A single tyrosine, set on a helix beside a phenylalanine, marked the site on the target, a BrnT family toxin from Pseudomonadota. The binder was a nanobody, and a script chose its edits, applying each step to the best design so far, called the baseline. All structures and shifts in binding described here were computed, and none was measured.

Target sequence: MTFDEAITVFYDDHAILIADPDHSFYEERFLLLGRSERSNILVVVHCERDNNLRIISARKATKQETIQYGRQQ

Starting nanobody: QVQLQESGGGLVQAGGSLRLSCAASGTFSFFLAMGWYRQAPGKEREFVAAITYGGSTDYADSVKGRFTISRDNAKNTVYLQMNSLKPEDTAVYYCAVSRLRNLRGGEADYWGQGTQVTVSS

Predicted structure:
Amino acid sequence: MTFDEAITVFYDDHAILIADPDHSFYEERFLLLGRSERSNILVVVHCERDNNLRIISARKATKQETIQYGRQQ
Amino acid sequence: QVQLQESGGGLVQAGGSLRLSCAASGTFSFFLAMGWYRQAPGKEREFVAAITYGGSTDYADSVKGRFTISRDNAKNTVYLQMNSLKPEDTAVYYCAVSRLRNLRGGEADYWGQGTQVTVSS
Repeated sequence: MTFDEAITVFYDDHAILIADPDHSFYEERFLLLGRSERSNILVVVHCERDNNLRIISARKATKQETIQYGRQQ
Repeated sequence: QVQLQESGGGLVQAGGSLRLSCAASGTFSFFLAMGWYRQAPGKEREFVAAITYGGSTDYADSVKGRFTISRDNAKNTVYLQMNSLKPEDTAVYYCAVSRLRNLRGGEADYWGQGTQVTVSS
């Protein structure tokens, strides 16, 4: 999974943004659940640093996360 | 397509306060940065303030200590509280948003139509 593919999830108009309550003492993280340009459903962990977007990691969505994405209103 | 709806401009005496609001609407509106630029007549548009979805703020030197930016991520709305206003703050204030980049470079993905702020002496 490349970060080039992960960044395309940020252009998915149906993506779901989820706050990550993981207790990082130096930064707040968010999860973006959405569809990449390659049609993969991904979870993209990201934060901001120096007022810029920073992708920390990306993974394929689980079955339950894929179902959650598919229920979009 | 994203639409920006600004409000809160107007006429105020020097030393007074105004609060600007800008709501972004559309299907989905993740924005790394939301903020404000301003343009006085005959001058170039200049950066005023920006805030990231994580809450990090950035201010132009001319407004530090007087203006406070905030955002409500659930409403995709950015606010600019302007205190201790001066005649040199008179300008059209433009809401600006960016999906992936900060706003310092004079570029934004979407711009509002602008709201007039006039500070009389």

Residues are numbered sequentially along each chain, not by an antibody scheme. The starting design could not be placed reliably on the target.

Step 1 made two binder edits, Thr52→Ser in CDR2 and Asn102→Phe in CDR3, where neither old residue had assignable contacts. The pair was flagged as looser in predicted binding than the baseline and was dropped. The variant had no dependable pose either, so no contact explained the loss.

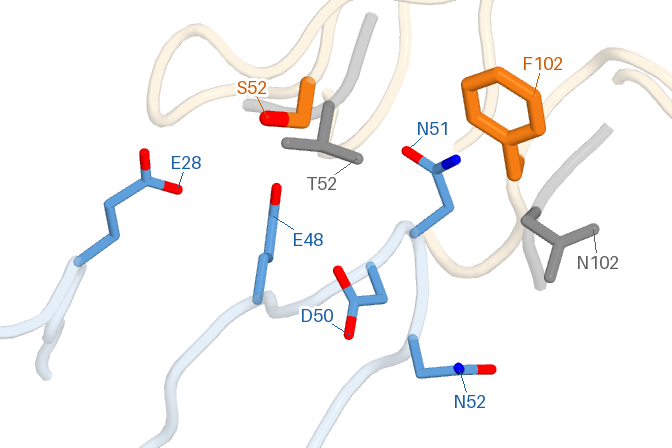
Binder edits Asn102→Phe and Thr52→Ser are shown with old side chains in gray, new ones in orange, and target Glu28, Glu48, Asp50, Asn51 and Asn52 in blue. Throughout, dashed lines are the polar contacts of just the one model drawn; some don't hold up in repeat predictions, and the text doesn't count them.

Step 2 tried Thr52→Glu alone, with the threonine's partners still unknown. This edit within the binder's CDR2 disfavored predicted binding and was not kept. The pose remained unresolved, so a penalty for the added length or negative charge was only a guess.

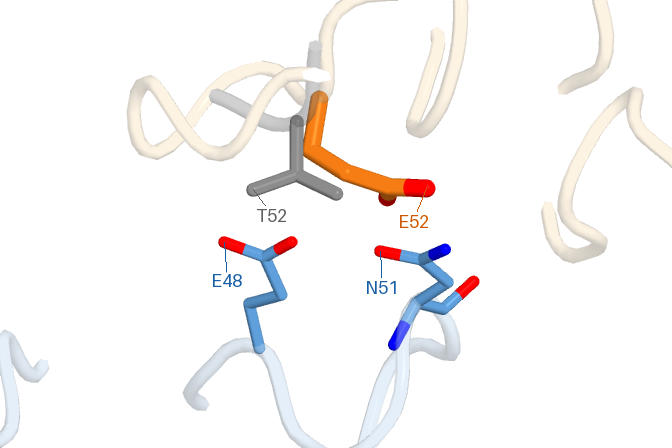
Binder Thr52→Glu is shown with target Glu48 and Asn51.

Step 3 combined Phe28→Tyr in CDR1 with Ser56→Gln in CDR2, again without known contacts. Within the binder, these changes left predicted affinity about the same, and the baseline stood. Neither the extra hydroxyl nor the longer polar side chain brought a trustworthy placement.

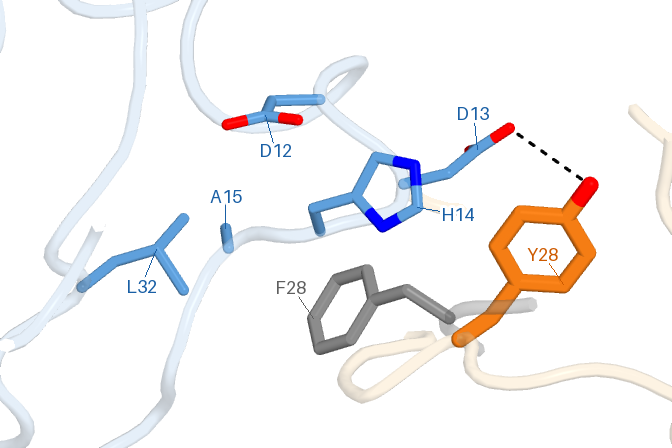
Binder Phe28→Tyr is shown with target Asp12, Asp13, His14, Ala15 and Leu32.

Step 4 lengthened a CDR2 acid with no established partner, Asp58→Glu. Bearing this substitution, the binder was predicted to bind with essentially unchanged strength, so the starting design remained the baseline. The pose was still uncertain, and an edit that preserved the charge may simply have changed too little.

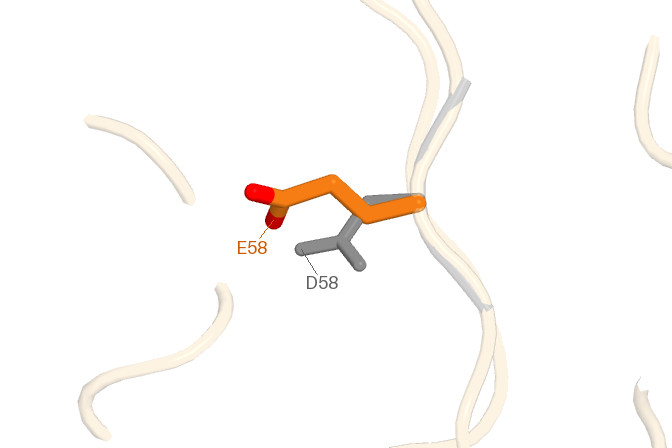
Binder Asp58→Glu is shown with the old binder laid onto the new pose and no target residue near enough to draw.

Step 5 removed a side chain from the still unplaced CDR2 with Thr52→Gly. Through this edit the binder's predicted affinity rose, and the variant became the baseline. A credible pose appeared, with Gly52 just grazing target Glu48 and Asn51. Glutamate had fared worse here, as had serine in a paired edit, which suggested that the loop needed the clearance or backbone freedom of glycine.

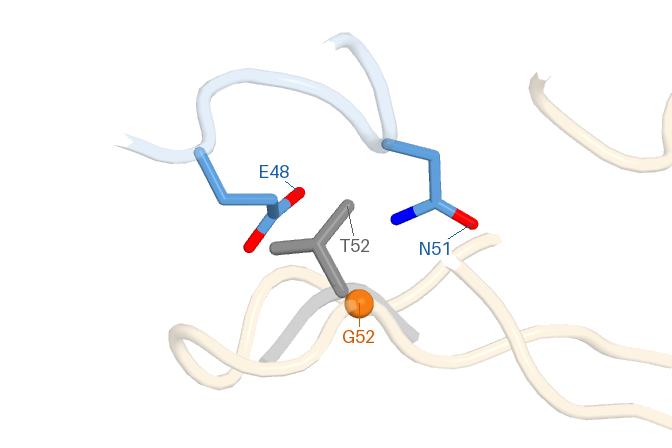
Binder Thr52→Gly is shown with target Glu48 and Asn51.

Step 6 made Arg99→His in CDR3, where the arginine lay against target Tyr11 and formed a salt bridge with target Asp13. The prediction flagged the edit as looser than the baseline, and arginine stayed. The variant could no longer be placed reliably. Histidine is shorter and mostly uncharged, so this baseline may have depended on the salt bridge to hold its position.

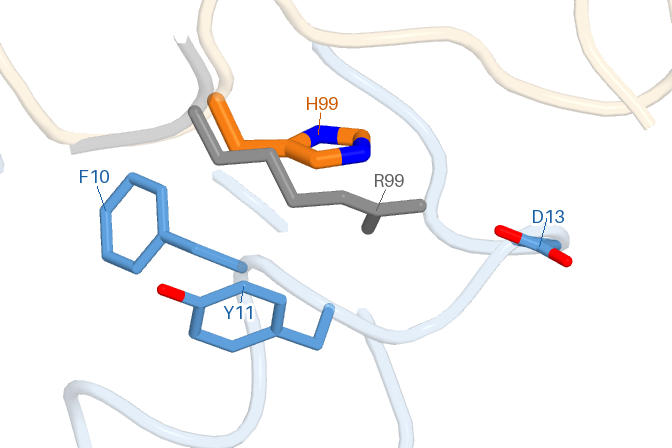
Binder Arg99→His is shown with target Phe10, Tyr11 and Asp13.

Step 7 paired Phe28→Ala with Leu32→Ile in the binder's CDR1. The phenylalanine had only brushed target Asp13, while the leucine rested on target Glu48, Asn51, Asn52 and Leu53. Together the edits favored predicted binding, and both were carried forward.

Ile32 kept the same neighbors, and Ala28 skimmed target Asp13 and Ala15. Binder Ala33 now packed against target Asn51, and binder Ser56 hydrogen-bonded to that residue's backbone. Binder Tyr53 traded its contacts with target His46 and Cys47 for packing on Leu17. Shedding a little-used ring or moving a side-chain branch may have reseated the loops, but the effects were not separated.

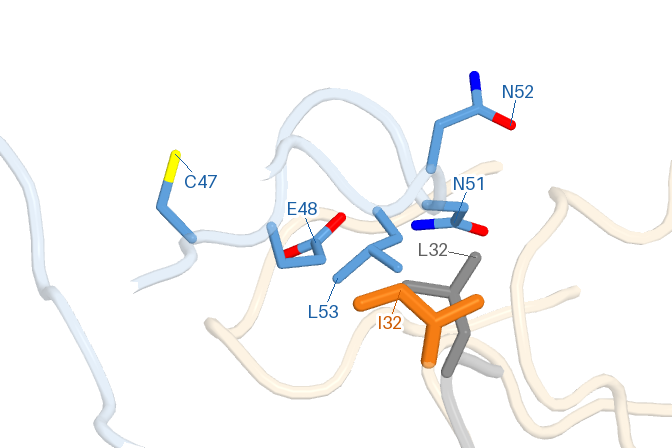
Binder Leu32→Ile is shown with target Cys47, Glu48, Asn51, Asn52 and Leu53.

Step 8 made Ser56→Asn and Arg99→His. The serine hydrogen-bonded to target Glu48 and Asn51, and the arginine engaged target Tyr11, Asp13 and the backbone of Phe10. With these substitutions the binder was expected to bind less strongly, and neither was kept. Asn56 made only glancing contact, His99 retained the arginine's contacts apart from the salt bridge, and binder Asn102 lost a hydrogen bond to target Asn52. The combined loss of polar contacts was a plausible cause.

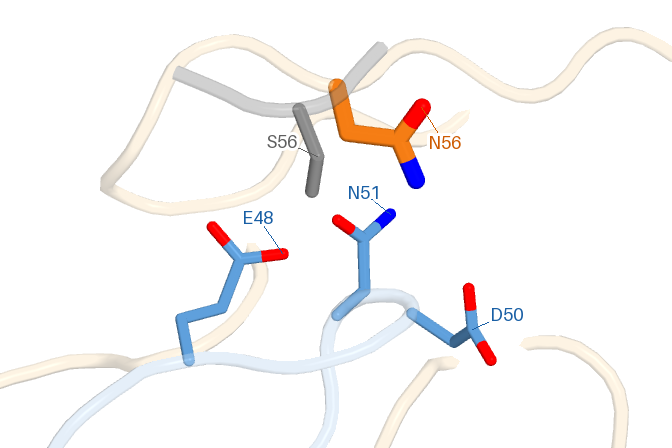
Binder Ser56→Asn is shown with target Glu48, Asp50 and Asn51.

Step 9 combined Ile32→Leu with Asp58→Gly. The isoleucine sat against target Glu48, Asn51, Asn52 and Leu53, whereas the aspartate scarcely reached Asn51. With the binder so modified, its predicted affinity fell sharply, and the baseline was retained. No reliable pose survived. Leucine had supported a pose earlier, so the new glycine or the changed surroundings may have contributed.

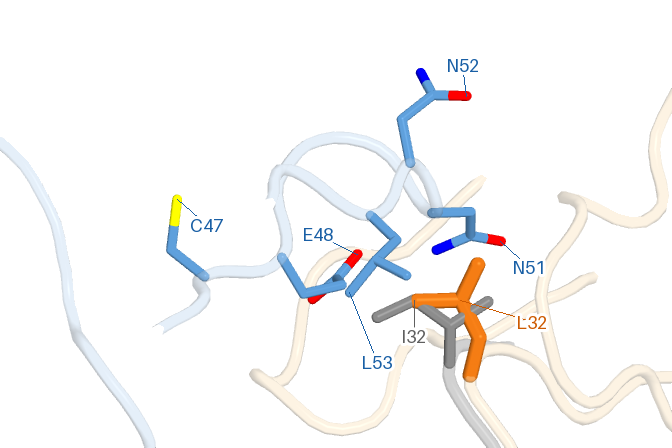
Binder Ile32→Leu is shown with target Cys47, Glu48, Asn51, Asn52 and Leu53.

Step 10 introduced Phe30→Tyr and Ile32→Lys into the binder. The phenylalanine packed against target Phe10, Leu17 and His46, and the isoleucine against the patch around target Leu53. The pair was flagged as far looser in predicted binding and was discarded. The pose was lost. Forcing a charge into a packed position seemed a likely cost, though the lysine was not tested alone.

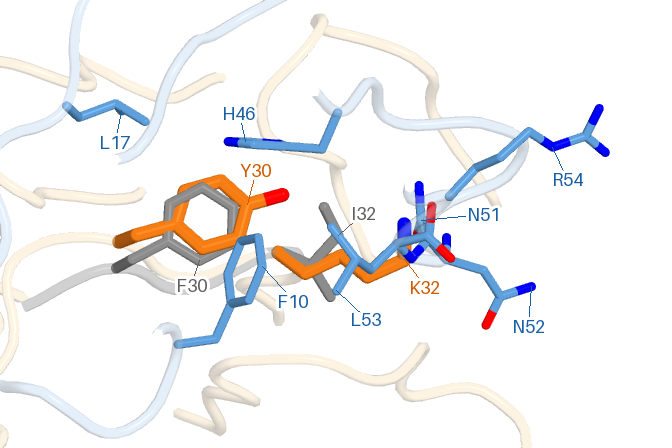
Binder Phe30→Tyr and Ile32→Lys are shown with the variant laid onto the earlier design's pose, beside target Phe10, Leu17, His46, Asn51, Asn52, Leu53 and Arg54.

Step 11 made Ile32→Val at that same patch, along with Arg101→Phe, whose arginine lightly touched target Asn51 and Asn52. These edits in the binding loops disfavored predicted binding and were dropped. Val32 no longer packed against target Glu48, although binder Tyr53 gained packing there and on target His46. Phe101 stayed peripheral. Valine, one carbon smaller, may have underfilled the space.

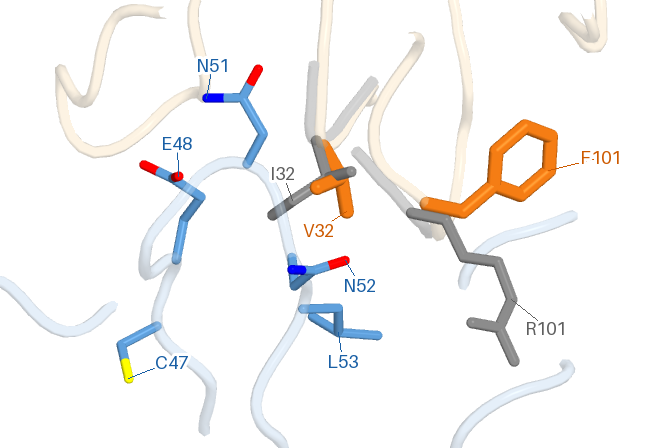
Binder Ile32→Val and Arg101→Phe are shown with target Cys47, Glu48, Asn51, Asn52 and Leu53.

Step 12 paired Ser29→Lys with Asp58→Thr. The serine hydrogen-bonded to target Asp13, and the aspartate lay at the fringe of target Asn51. Within the binder, the two changes decreased computed affinity, so the baseline stood. Lys29 only grazed target Asp13 and Ala15, forming no salt bridge, and Thr58 remained marginal. Binder Leu100 lost its backbone hydrogen bond with target Leu53, and binder Ile32 its packing on target Asn51. A short, well-placed hydroxyl apparently suited the target's aspartate better than a long, flexible cation.

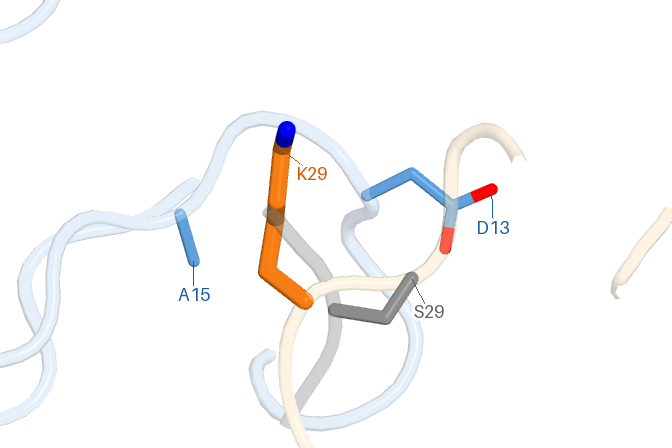
Binder Ser29→Lys is shown with target Asp13 and Ala15.

Step 13 made Ile51→Gln and Gly55→Tyr in CDR2, at residues that hardly met target Asn51 and Glu48, respectively. Bearing both, the binder was modelled as binding about as strongly as before, and they were not adopted. The new residues made equally faint contact, which probably explained the indifference.

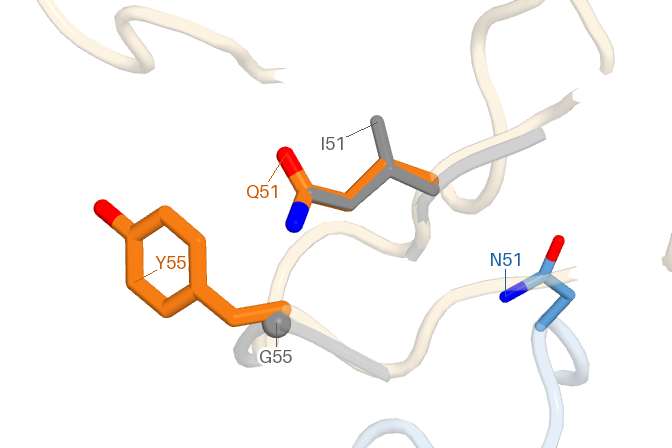
Binder Gly55→Tyr and Ile51→Gln are shown with target Asn51.

Step 14 combined the binder edits Phe30→Tyr and Gly54→Thr. The phenylalanine lay against target Phe10, Leu17 and His46, and the glycine's backbone hydrogen-bonded to target Glu48. Through these edits predicted affinity rose, and both entered the baseline.

Tyr30 kept the ring's packing, extended it to target Leu32 and hydrogen-bonded to target His46. Thr54 kept the backbone bond, added a side-chain bond to Glu48 and packed against target Glu28 and Phe30. Binder Ser56 lost its bond to the backbone of target Asn51. Each new hydroxyl found a partner, so either edit could have supplied the gain. The result also pointed toward lysine as the problem in step 10.

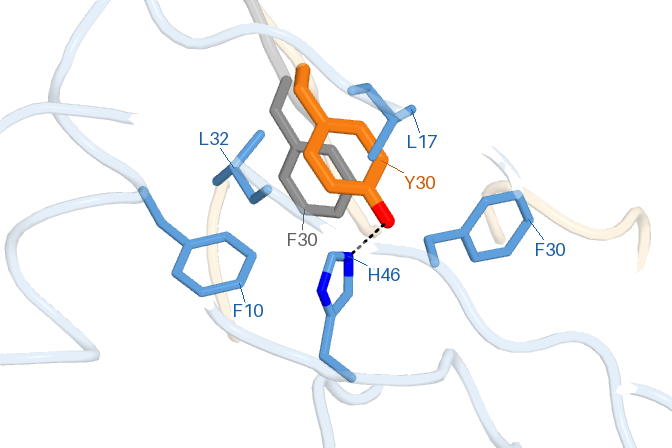
Binder Phe30→Tyr is shown with target Phe10, Leu17, Phe30, Leu32 and His46.

Step 15 made Ile32→Leu and Ser56→Gly. The isoleucine still occupied the patch around target Leu53, and the serine hydrogen-bonded to target Glu48 and Asn51. The prediction flagged this pair as much looser than the baseline, and it was rejected. Binder Leu32 touched the same residues, but Gly56 lost the serine's bonds. Binder Ala33 lost its packing on target Asn51 and binder Asn102 a bond to target Asn52, while binder Leu100 gained packing on target Leu53. The thinner polar network, leucine's shape, or both could have been responsible.

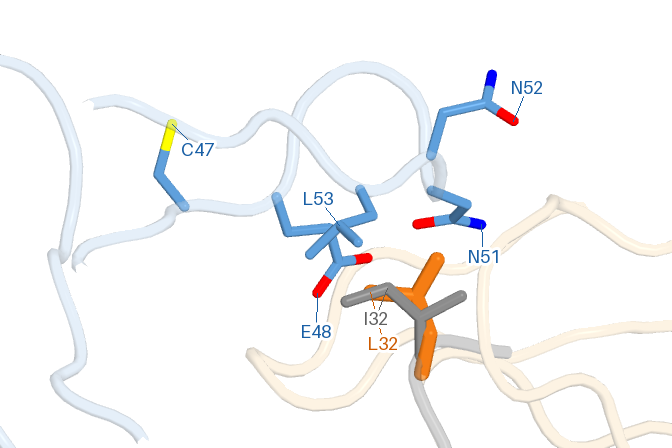
Binder Ile32→Leu is shown with target Cys47, Glu48, Asn51, Asn52 and Leu53.

Step 16 paired Ala50→Gly with Arg99→His. The alanine just reached target Asn51, while the arginine bonded to the backbone of target Phe10, lay against Tyr11 and bridged to Asp13. These edits within the binding loops favored predicted binding, and both were kept.

His99 lost the salt bridge but held the backbone bond and packed against both target rings. Gly50 remained marginal, yet binder Gly52 gained a backbone bond to target Asn51, Thr54 packed on target Glu48, and Asn102 bonded to the backbone of target Asp50. In exchange, binder Ile32 and Ala33 lost packing on Asn51, and Ser56 its bond to Glu48. Histidine had appeared in two poorer variants, so its value probably depended on Gly50 or the edits from step 14.

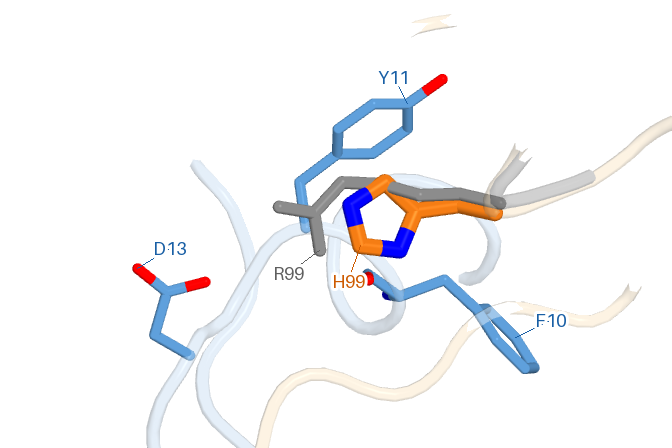
Binder Arg99→His is shown with target Phe10, Tyr11 and Asp13.

The design from step 16 was the best overall, with a confidently modelled interface and far better predicted binding than the start. It carried Phe28→Ala, Phe30→Tyr, Leu32→Ile, Ala50→Gly, Thr52→Gly, Gly54→Thr and Arg99→His.

Final nanobody: QVQLQESGGGLVQAGGSLRLSCAASGTASYFIAMGWYRQAPGKEREFVAGIGYTGSTDYADSVKGRFTISRDNAKNTVYLQMNSLKPEDTAVYYCAVSHLRNLRGGEADYWGQGTQVTVSS

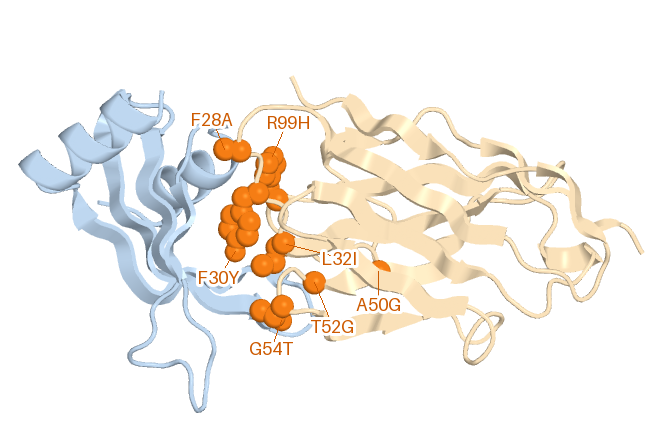
The whole final complex is shown with the target in pale blue, the binder in pale orange, and side chains that differ from the start as orange spheres.

The predictions favored a compact, hydrogen-bonding CDR2 against target Glu48 and Asn51, with glycine at binder position 52 and small hydroxyl side chains at 54 and 56. Only the gain from Gly52 was isolated. In CDR1 they favored serine at 29 for target Asp13, tyrosine at 30 for the hydrophobic patch beside target His46, and isoleucine at 32 against target Glu48 and Leu53. At binder position 99, facing target Phe10 and Tyr11, arginine served earlier baselines, while histidine was favored only alongside Gly50, Tyr30 and Thr54.

Several unedited binder residues also carried the modelled interface. Tyr53 covered target Leu17 and Phe30, and Asp109 bonded to target Tyr11. Leu100 packed against the target helix, and the backbones of Leu100 and Asn102 paired with those of target Leu53 and Asn51.

The predictions argued against glutamate at binder position 52 and, from paired edits only, against lysine at 29, leucine, valine or lysine at 32, asparagine or glycine at 56, and phenylalanine at 102. Glutamine at 51 with tyrosine at 55, both on the rim of the interface, brought no predicted benefit.